Researcher: The target is a toxin glutamine deamidase domain-containing protein from an unclassified Streptomyces, possibly just one domain of it.

Target sequence: MAGRNPNSVSGADRPLTRAEVSAITGLPWRKVGGLNVIVNNPLQWGPGARGIVGAWPSKGVGHYFNVANIDGKVVFLDFQSGKANPAATRYRHYYLIRTN

Starting nanobody, numbered sequentially: DVQLVESGGGLVQPGGSLRLSCAASGDTFSILRMGWYRQAPGKQRELVATISLGGITNYADSVKGRFTISRDNAKNTVYLQMNSLRPEDTAVYYCNAKSLLPYFRLRDYWGQGTLVTVSS

This is the structural model for those sequences.
């Protein structure tokens, strides 16, 4: 574990808002109609395409996860690499950033 | 977790150039922004440059026009091109990655640092 930025991150204990993720990444969110768009857009973008998904239930805490097109297959990645597929949960509201 | 490894530091004469590299490994899909900080002996660590996923760059005033941050997303590597180096640029340079952890948390990761010495 390397050194630390002394200004990091009491925010590690609170959910980041979509606005905060957009500010940090410099990229805008697009609200999308559902998980089918989260799958179809990376397929249409082509192999090597990547995105961040934000997904929220009607009440409660949402989830951020990555989506990627790997050799024509759409893969969902938890930020904790190797964890369960986060897209298996059905959410009410989906948002997408294309990251490349 | 994210691991960061810097390289490219060394001894250079004033007016010279160096290119620093920082390779990221581990949970690299979680990285939202990367950057360079530096720390001279007896001084606090200071921001040098950042680059976001969207390609937005930010620089300390002291390095604008001389240093350029860039990123190769395919290699998960950021670079700092340092031109027109001055003795006051002498410092240990640290790579930083700001990552989105599960459950919406934000974490900074740091490399071990690479020494840049600018001296006649």
């Amino acid at each position: 574990m390397a050194g630390r930025n002394p200004n990091s991150v009491s925010g590690a204990d609170r959910p980041l808002t979509r606005a905060e993720v957009s500010a940090i990444t410099g990229l805008p969110w697009r609200k999308v109609g559902g998980l089918n768009v989260i799958v179809n857009n990376p397929l249409q973008w082509g192999p090597g395409a990547r995105g961040i998904v934000g997904a929220w239930p009607s009440k409660g805490v949402g989830h951020y996860f990555n989506v990627a097109n790997i050799d024509g297959k759409v893969v969902f990645l938890d930020f904790q690499s190797g964890k369960a597929n986060p897209a298996a949960t059905r959410y009410r509201h989906y948002y997408l950033i294309r990251t490349n | 977790d994210v691991q960061l490894v810097e390289s490219g530091g060394g001894l250079v004469q004033p007016g010279g150039s160096l290119r620093l590299s920082c390779a990221a490994s581990g949970d690299t899909f979680s990285i939202l922004r990367m950057g360079w900080y530096r720390q001279a002996p007896g001084k606090q660590r200071e921001l040098v440059a950042t680059i976001s996923l969207g390609g937005i760059t930010n620089y300390a005033d002291s390095v604008k026009g001389r240093f350029t941050i860039s990123r190769d997303n395919a290699k998960n590597t950021v670079y700092l091109q340092m031109n027109s180096l001055r003795p006051e640029d002498t410092a240990v340079y640290y790579c930083n990655a700001k990552s989105l952890l599960p459950y919406f948390r934000l974490r900074d990761y740091w490399g071990q640092g690479t020494l840049v010495t600018v001296s006649s």

Modeller: Every structure and outcome here is a computer prediction, with nothing measured in a lab.

Researcher: What does P102R+Y103G do in the nanobody's CDR3?

Modeller: It is predicted to strengthen binding. Arg102 lies against the target's Phe79 and Gln80, as proline did. Tyr103 only grazed the target's Pro15, whereas Gly103 forms a backbone hydrogen bond with its Tyr64. Added flexibility may let the loop settle there, although binder Phe104 loses some packing. This becomes the working design.

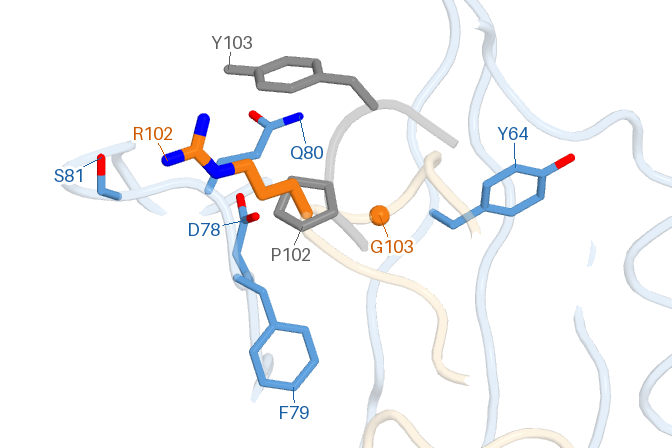
P102R+Y103G near the target's Tyr64, Phe79 and Gln80, with old side chains gray, new ones orange and target residues blue. Only one of the repeated predictions is pictured each time, with dashes for its possible hydrogen bonds; the description keeps to bonds found in a majority of the models.

Researcher: And L100I+L106K, in the same loop?

Modeller: That is expected to hurt. Ile100 keeps leucine's contacts with the target's Leu16 and Tyr64. Leu106 touched both Leu16 and Ile24 on the target, but lysine reaches only Leu16, and the binder shifts. A charge may sit poorly on this hydrophobic patch.

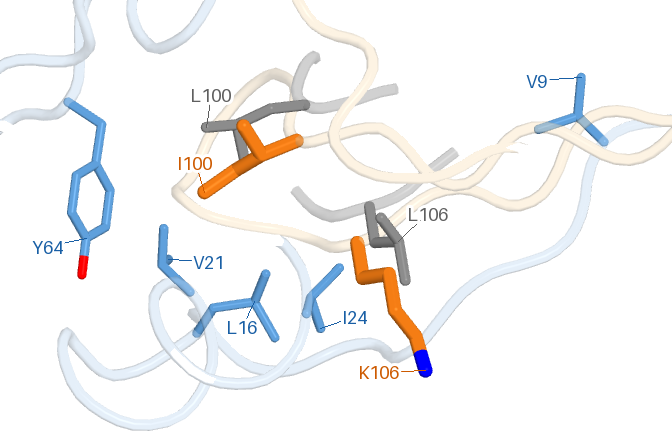
L100I+L106K with the target's Leu16, Ile24 and Tyr64.

Researcher: How does G103E+R105P compare with the working design?

Modeller: It is predicted to weaken binding. Glu103 loses the backbone bond to the target's Tyr64, and Pro105, though it packs nearby, cannot keep arginine's salt bridge with the target's Asp13. Binder Phe104 also loses its backbone bond to target Leu16, so the loop seems less well anchored.

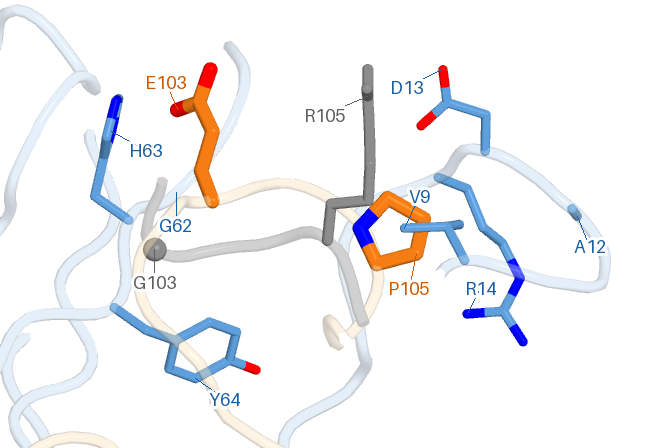
G103E+R105P with the target's Asp13, Arg14 and Tyr64.

Researcher: What about D27W+G54Y, in CDR1 and CDR2?

Modeller: Predicted binding is much weaker, with no reliable placement of the nanobody. Asp27 had rested on the target's Phe79, and Gly54 had a backbone bond to its helical Thr25. A large ring might crowd either spot.

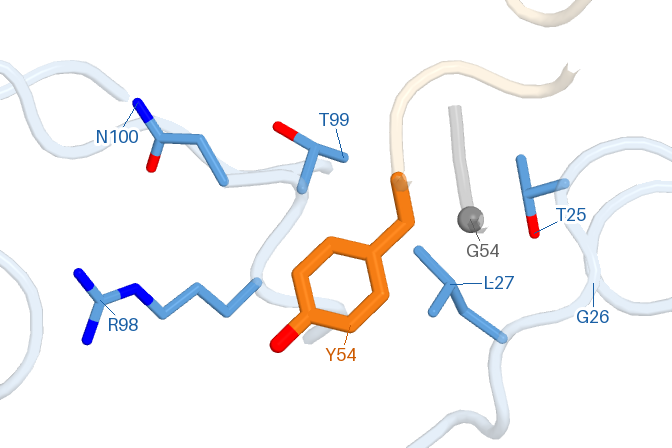
G54Y beside the target's Thr25, Gly26 and Leu27.

Researcher: Next is L32Y+F104Y, in CDR1 and CDR3.

Modeller: This is expected to hurt badly, and the binder's position becomes uncertain. Leu32 had packed against the target's Ile24 and Thr25, while Phe104 touched its Pro15 and bonded to its Leu16 backbone. Both replacements are larger and more polar, and either could be responsible.

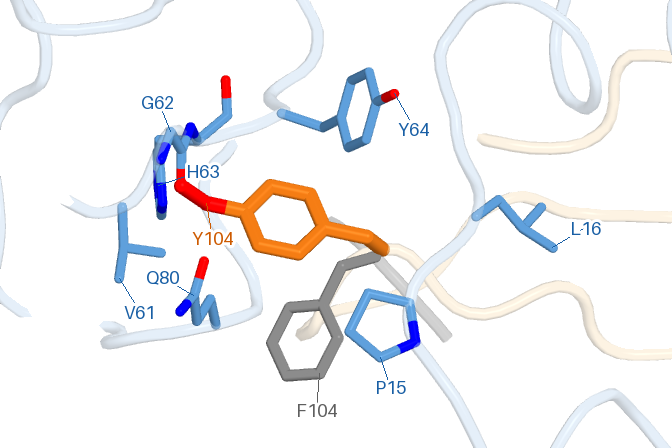
F104Y among the target's Pro15, Leu16 and Tyr64.

Researcher: Does D27E+F29S in CDR1 make a difference?

Modeller: Predicted binding stays about level, so the change is not kept. Glu27 leaves the target's Phe79, and Ser29 only brushes Arg50 and Leu77, the target strand residues that phenylalanine covered. That packing appears dispensable.

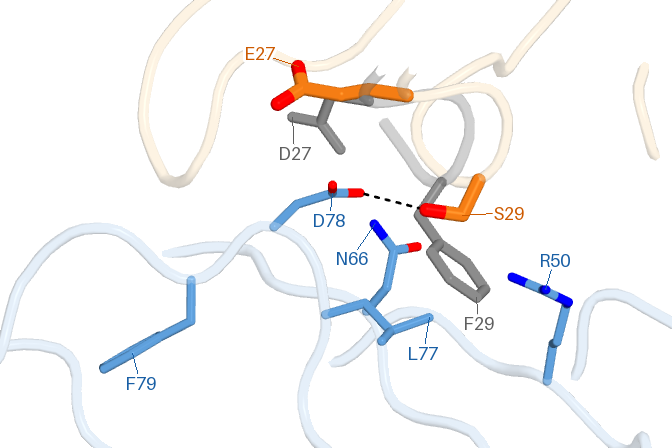
D27E+F29S near the target's Arg50, Leu77 and Phe79.

Researcher: And G103Y+F104S, back in CDR3?

Modeller: Again the prediction hardly moves, and the working design stands. Tyr103 gives up the backbone bond to target Tyr64. Ser104, however, packs on that residue and retains the backbone bond to target Leu16. Neither Gly103 nor a ring at binder position 104 looks indispensable.

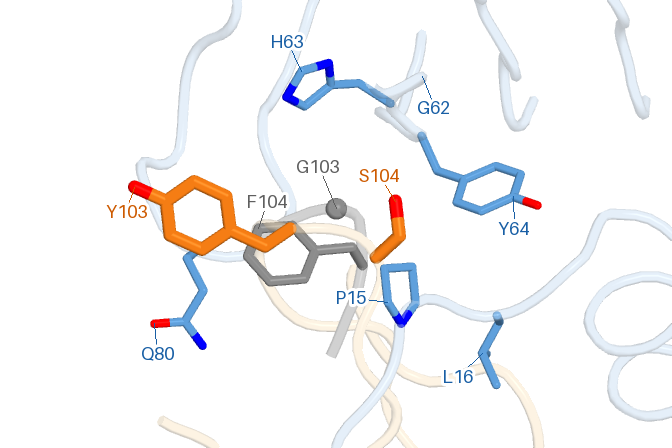
G103Y+F104S with the target's Pro15, Leu16 and Tyr64.

Researcher: What happens with R33T+G54Y, in CDR1 and CDR2?

Modeller: Binding is predicted to weaken sharply, leaving no dependable arrangement to inspect. Arg33 had only skimmed the target's Ile24, while Gly54 bonded to its Thr25. Both mutants carrying Tyr54 fare this way, which suggests little room there, though neither tests it alone.

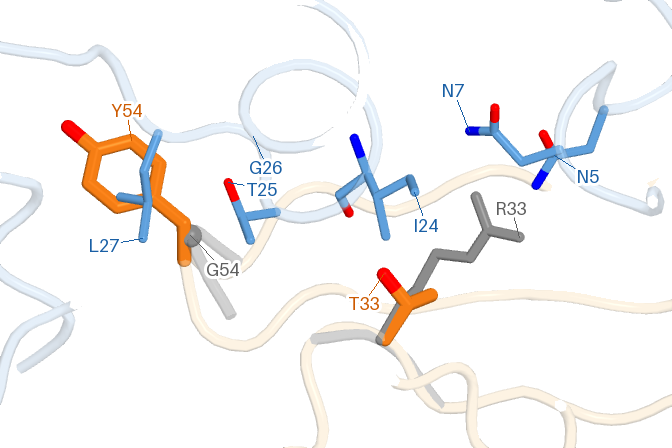
R33T+G54Y laid onto the earlier design's pose, near the target's Ile24, Thr25 and Gly26.

Researcher: How about S30H+R102K, in CDR1 and CDR3?

Modeller: The pair is expected to hurt. His30 keeps serine's contact with the target's Phe79 and adds hydrogen bonds to its Asn66 and the backbone of its Asp78. Lys102 loses arginine's contact with target Gln80, and binder Asp27 comes off Phe79. The contacts don't clearly explain the decline.

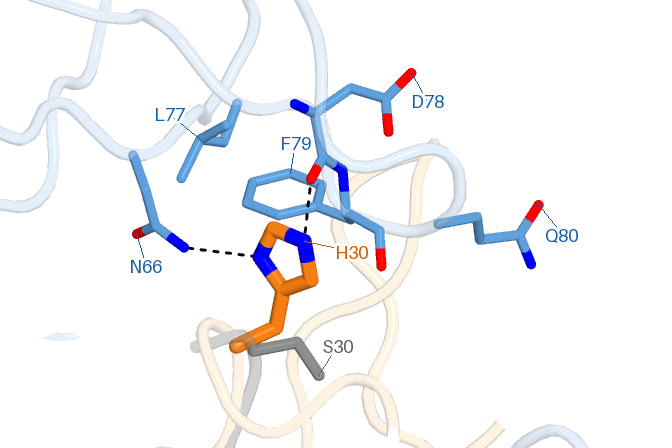
S30H beside the target's Asn66, Asp78 and Phe79.

Researcher: And L32E+L53Y, in CDR1 and CDR2?

Modeller: Weaker binding is predicted. Glu32 stays on the target's Ile24 and Thr25 and gains a salt bridge with its Arg50. Tyr53 moves from the target's Thr25 and Thr99 to its Arg50 and Asn100, and binder Gly54 swaps its backbone partner from Thr25 to Thr99. The new contacts may not make up for displacing CDR2.

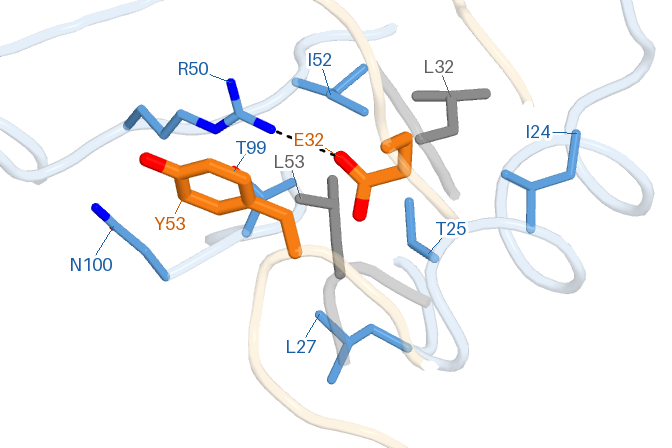
L32E+L53Y with the target's Ile24, Thr25, Arg50 and Thr99.

Researcher: What does L53P+L106A do in CDR2 and CDR3?

Modeller: It is expected to hurt severely, and no convincing complex emerges. Leu53 had covered the target's Thr25 and Thr99, and Leu106 its Leu16 and Ile24. Proline restricts the backbone and alanine offers little hydrophobic surface, so both patches could suffer.

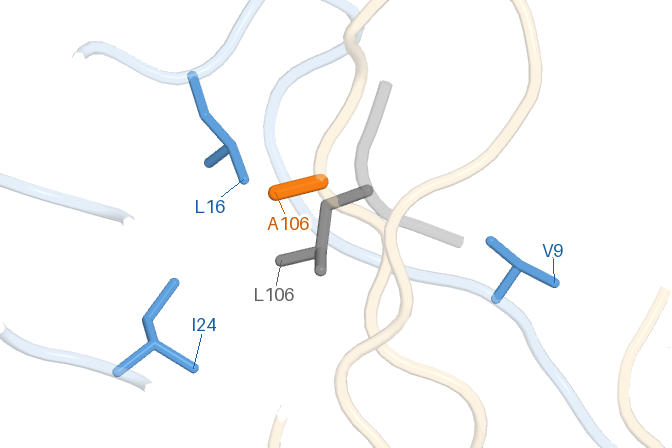
L106A facing the target's Val9, Leu16 and Ile24.

Researcher: And R33Y+L106E, in CDR1 and CDR3?

Modeller: Predicted binding drops steeply, with the docking again uncertain. Tyrosine replaces an arginine that scarcely reached the target's Ile24, while glutamate replaces the leucine lying on its Leu16 and Ile24. Burying a charge there is plausibly costly, although Tyr33 may contribute.

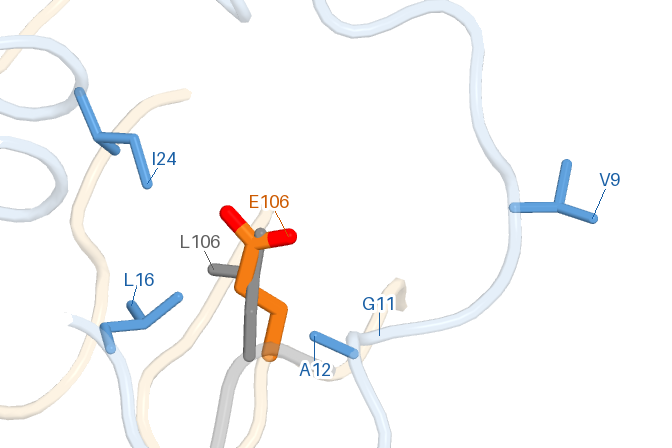
L106E near the target's Val9, Leu16 and Ile24.

Researcher: What comes of L101G+F104H in CDR3?

Modeller: It is predicted to strengthen binding greatly and becomes the working design. Leu101 had no stable contact, and Gly101 just grazes the target's Gln80. His104 keeps phenylalanine's contacts with the target's Pro15 and Leu16, adds packing on its His63 and Tyr64, and hydrogen bonds to the Tyr64 backbone. A compact polar ring seems suited to that strand, and glycine may help the loop adjust.

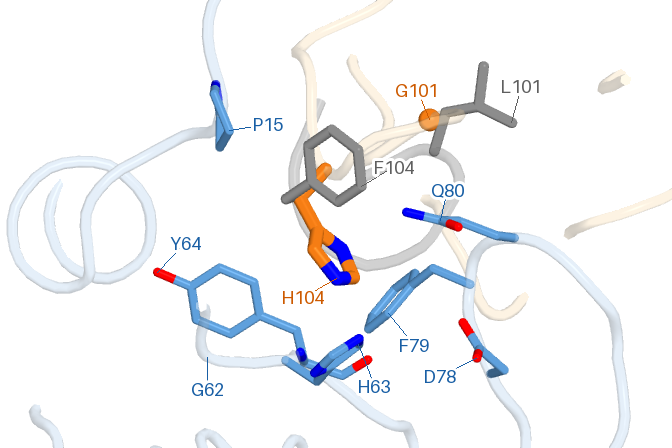
L101G+F104H with the target's His63, Tyr64 and Gln80.

Researcher: From there, what about L100I+R102P in that loop?

Modeller: It is predicted to be roughly neutral and is not carried forward. Ile100 holds the target's Leu16 and Phe79 but loses its Tyr64. Pro102, like the arginine, only brushes target Gln80. Binder Arg105 loses its salt bridge to target Asp13, so that bridge seems not to be essential.

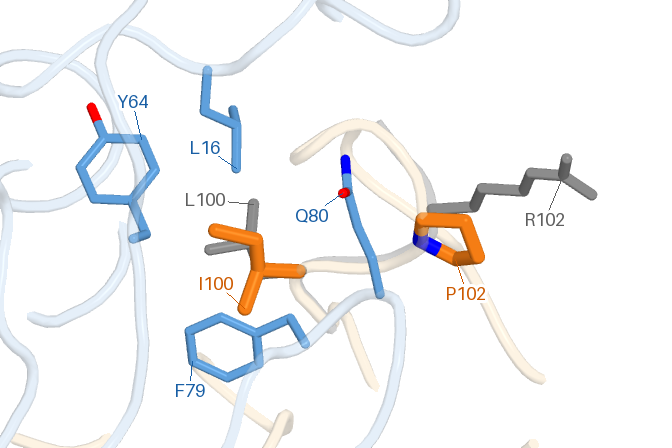
L100I+R102P with the target's Leu16, Tyr64, Phe79 and Gln80.

Researcher: How does S52T+L106W fare, in CDR2 and CDR3?

Modeller: Much weaker binding is predicted. Thr52 preserves serine's hydrogen bond to the backbone of target Thr25. Trp106 keeps the target's Leu16 but leaves its Val9 and Ile24 for the loop from Ser10 to Ala12, and binder Arg33 also comes off Ile24. Tryptophan may be too large for leucine's place.

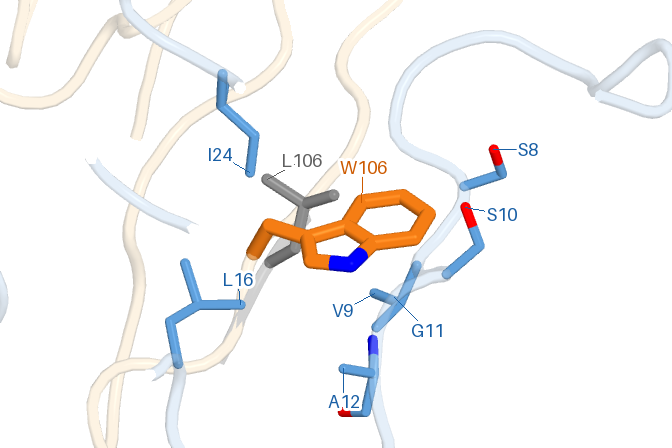
L106W among the target's Val9, Ser10, Leu16 and Ile24.

Researcher: And F29P+S30N in CDR1?

Modeller: Little difference is expected, so the working design stays. Pro29 gives up packing on the target's Arg50 and Leu77 and only grazes its Asn66. Asn30 trades contact with target Phe79 for a hydrogen bond to Asn66. Once more, the binder's Phe29 ring appears optional.

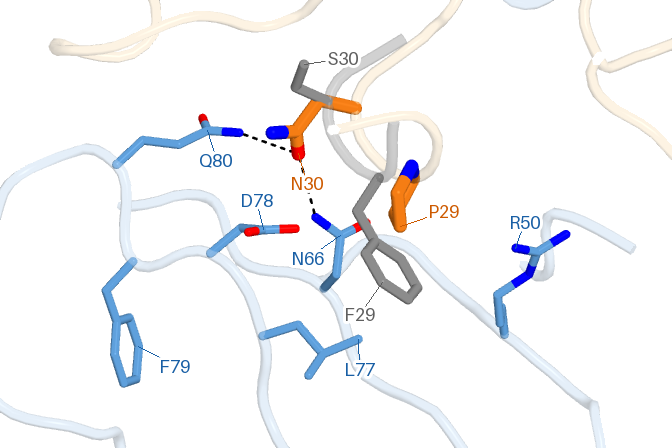
F29P+S30N near the target's Arg50, Asn66 and Phe79.

Researcher: What about F29N+L100V, in CDR1 and CDR3?

Modeller: This is expected to help, and both changes are kept. Asn29 replaces phenylalanine's packing with a hydrogen bond to the target's Arg50 and another, through its own backbone, to target Asn66. Val100 loses the target's Tyr64, retains its Leu16 and Phe79, and gains a backbone bond to its Gln80. Polar pairing may suit these sites, but the two contributions cannot be separated.

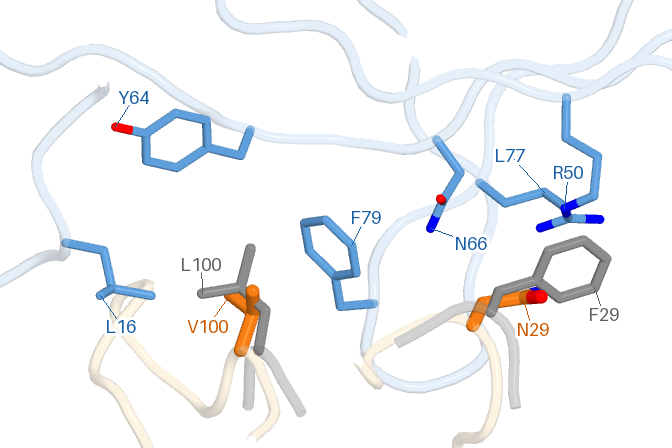
F29N+L100V with the target's Leu16, Arg50, Asn66 and Phe79.

Researcher: Which design is best overall?

Modeller: That last mutant, which carries F29N+L100V+L101G+P102R+Y103G+F104H. It has a confidently modelled interface and is predicted to bind far better than the start.

Final sequence: DVQLVESGGGLVQPGGSLRLSCAASGDTNSILRMGWYRQAPGKQRELVATISLGGITNYADSVKGRFTISRDNAKNTVYLQMNSLRPEDTAVYYCNAKSVGRGHRLRDYWGQGTLVTVSS

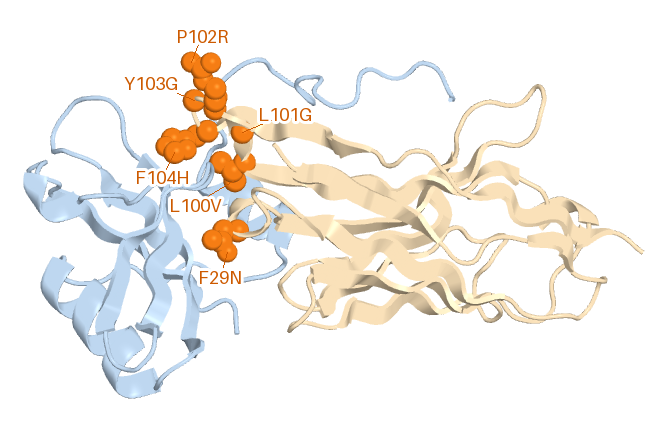
The whole final complex, with the target pale blue, the binder pale orange and side chains that differ from the start as orange spheres.

Researcher: So what does this target want from a binder?

Modeller: The predictions favor medium-sized hydrophobic side chains on its Leu16, Ile24, Thr25 and Phe79, supplied by the binder's Leu32, Leu53, Val100 and Leu106. They also favor hydrogen bonds to exposed target backbone: binder Ser52 and Gly54 to Thr25, and His104 to Leu16 and Tyr64, with glycines nearby in CDR3. Polar partners complete the interface, with binder Asn29 meeting the target's Arg50 and Asn66, and binder Arg105 its Asp13.

Binder positions 27, 29 and 102 seem to tolerate some variation. The predictions argue against charged, tiny or very large residues at binder position 106, tyrosine at 54, and replacing Leu32, Arg33 or Leu53. Every change came in a pair, so these preferences are inferences.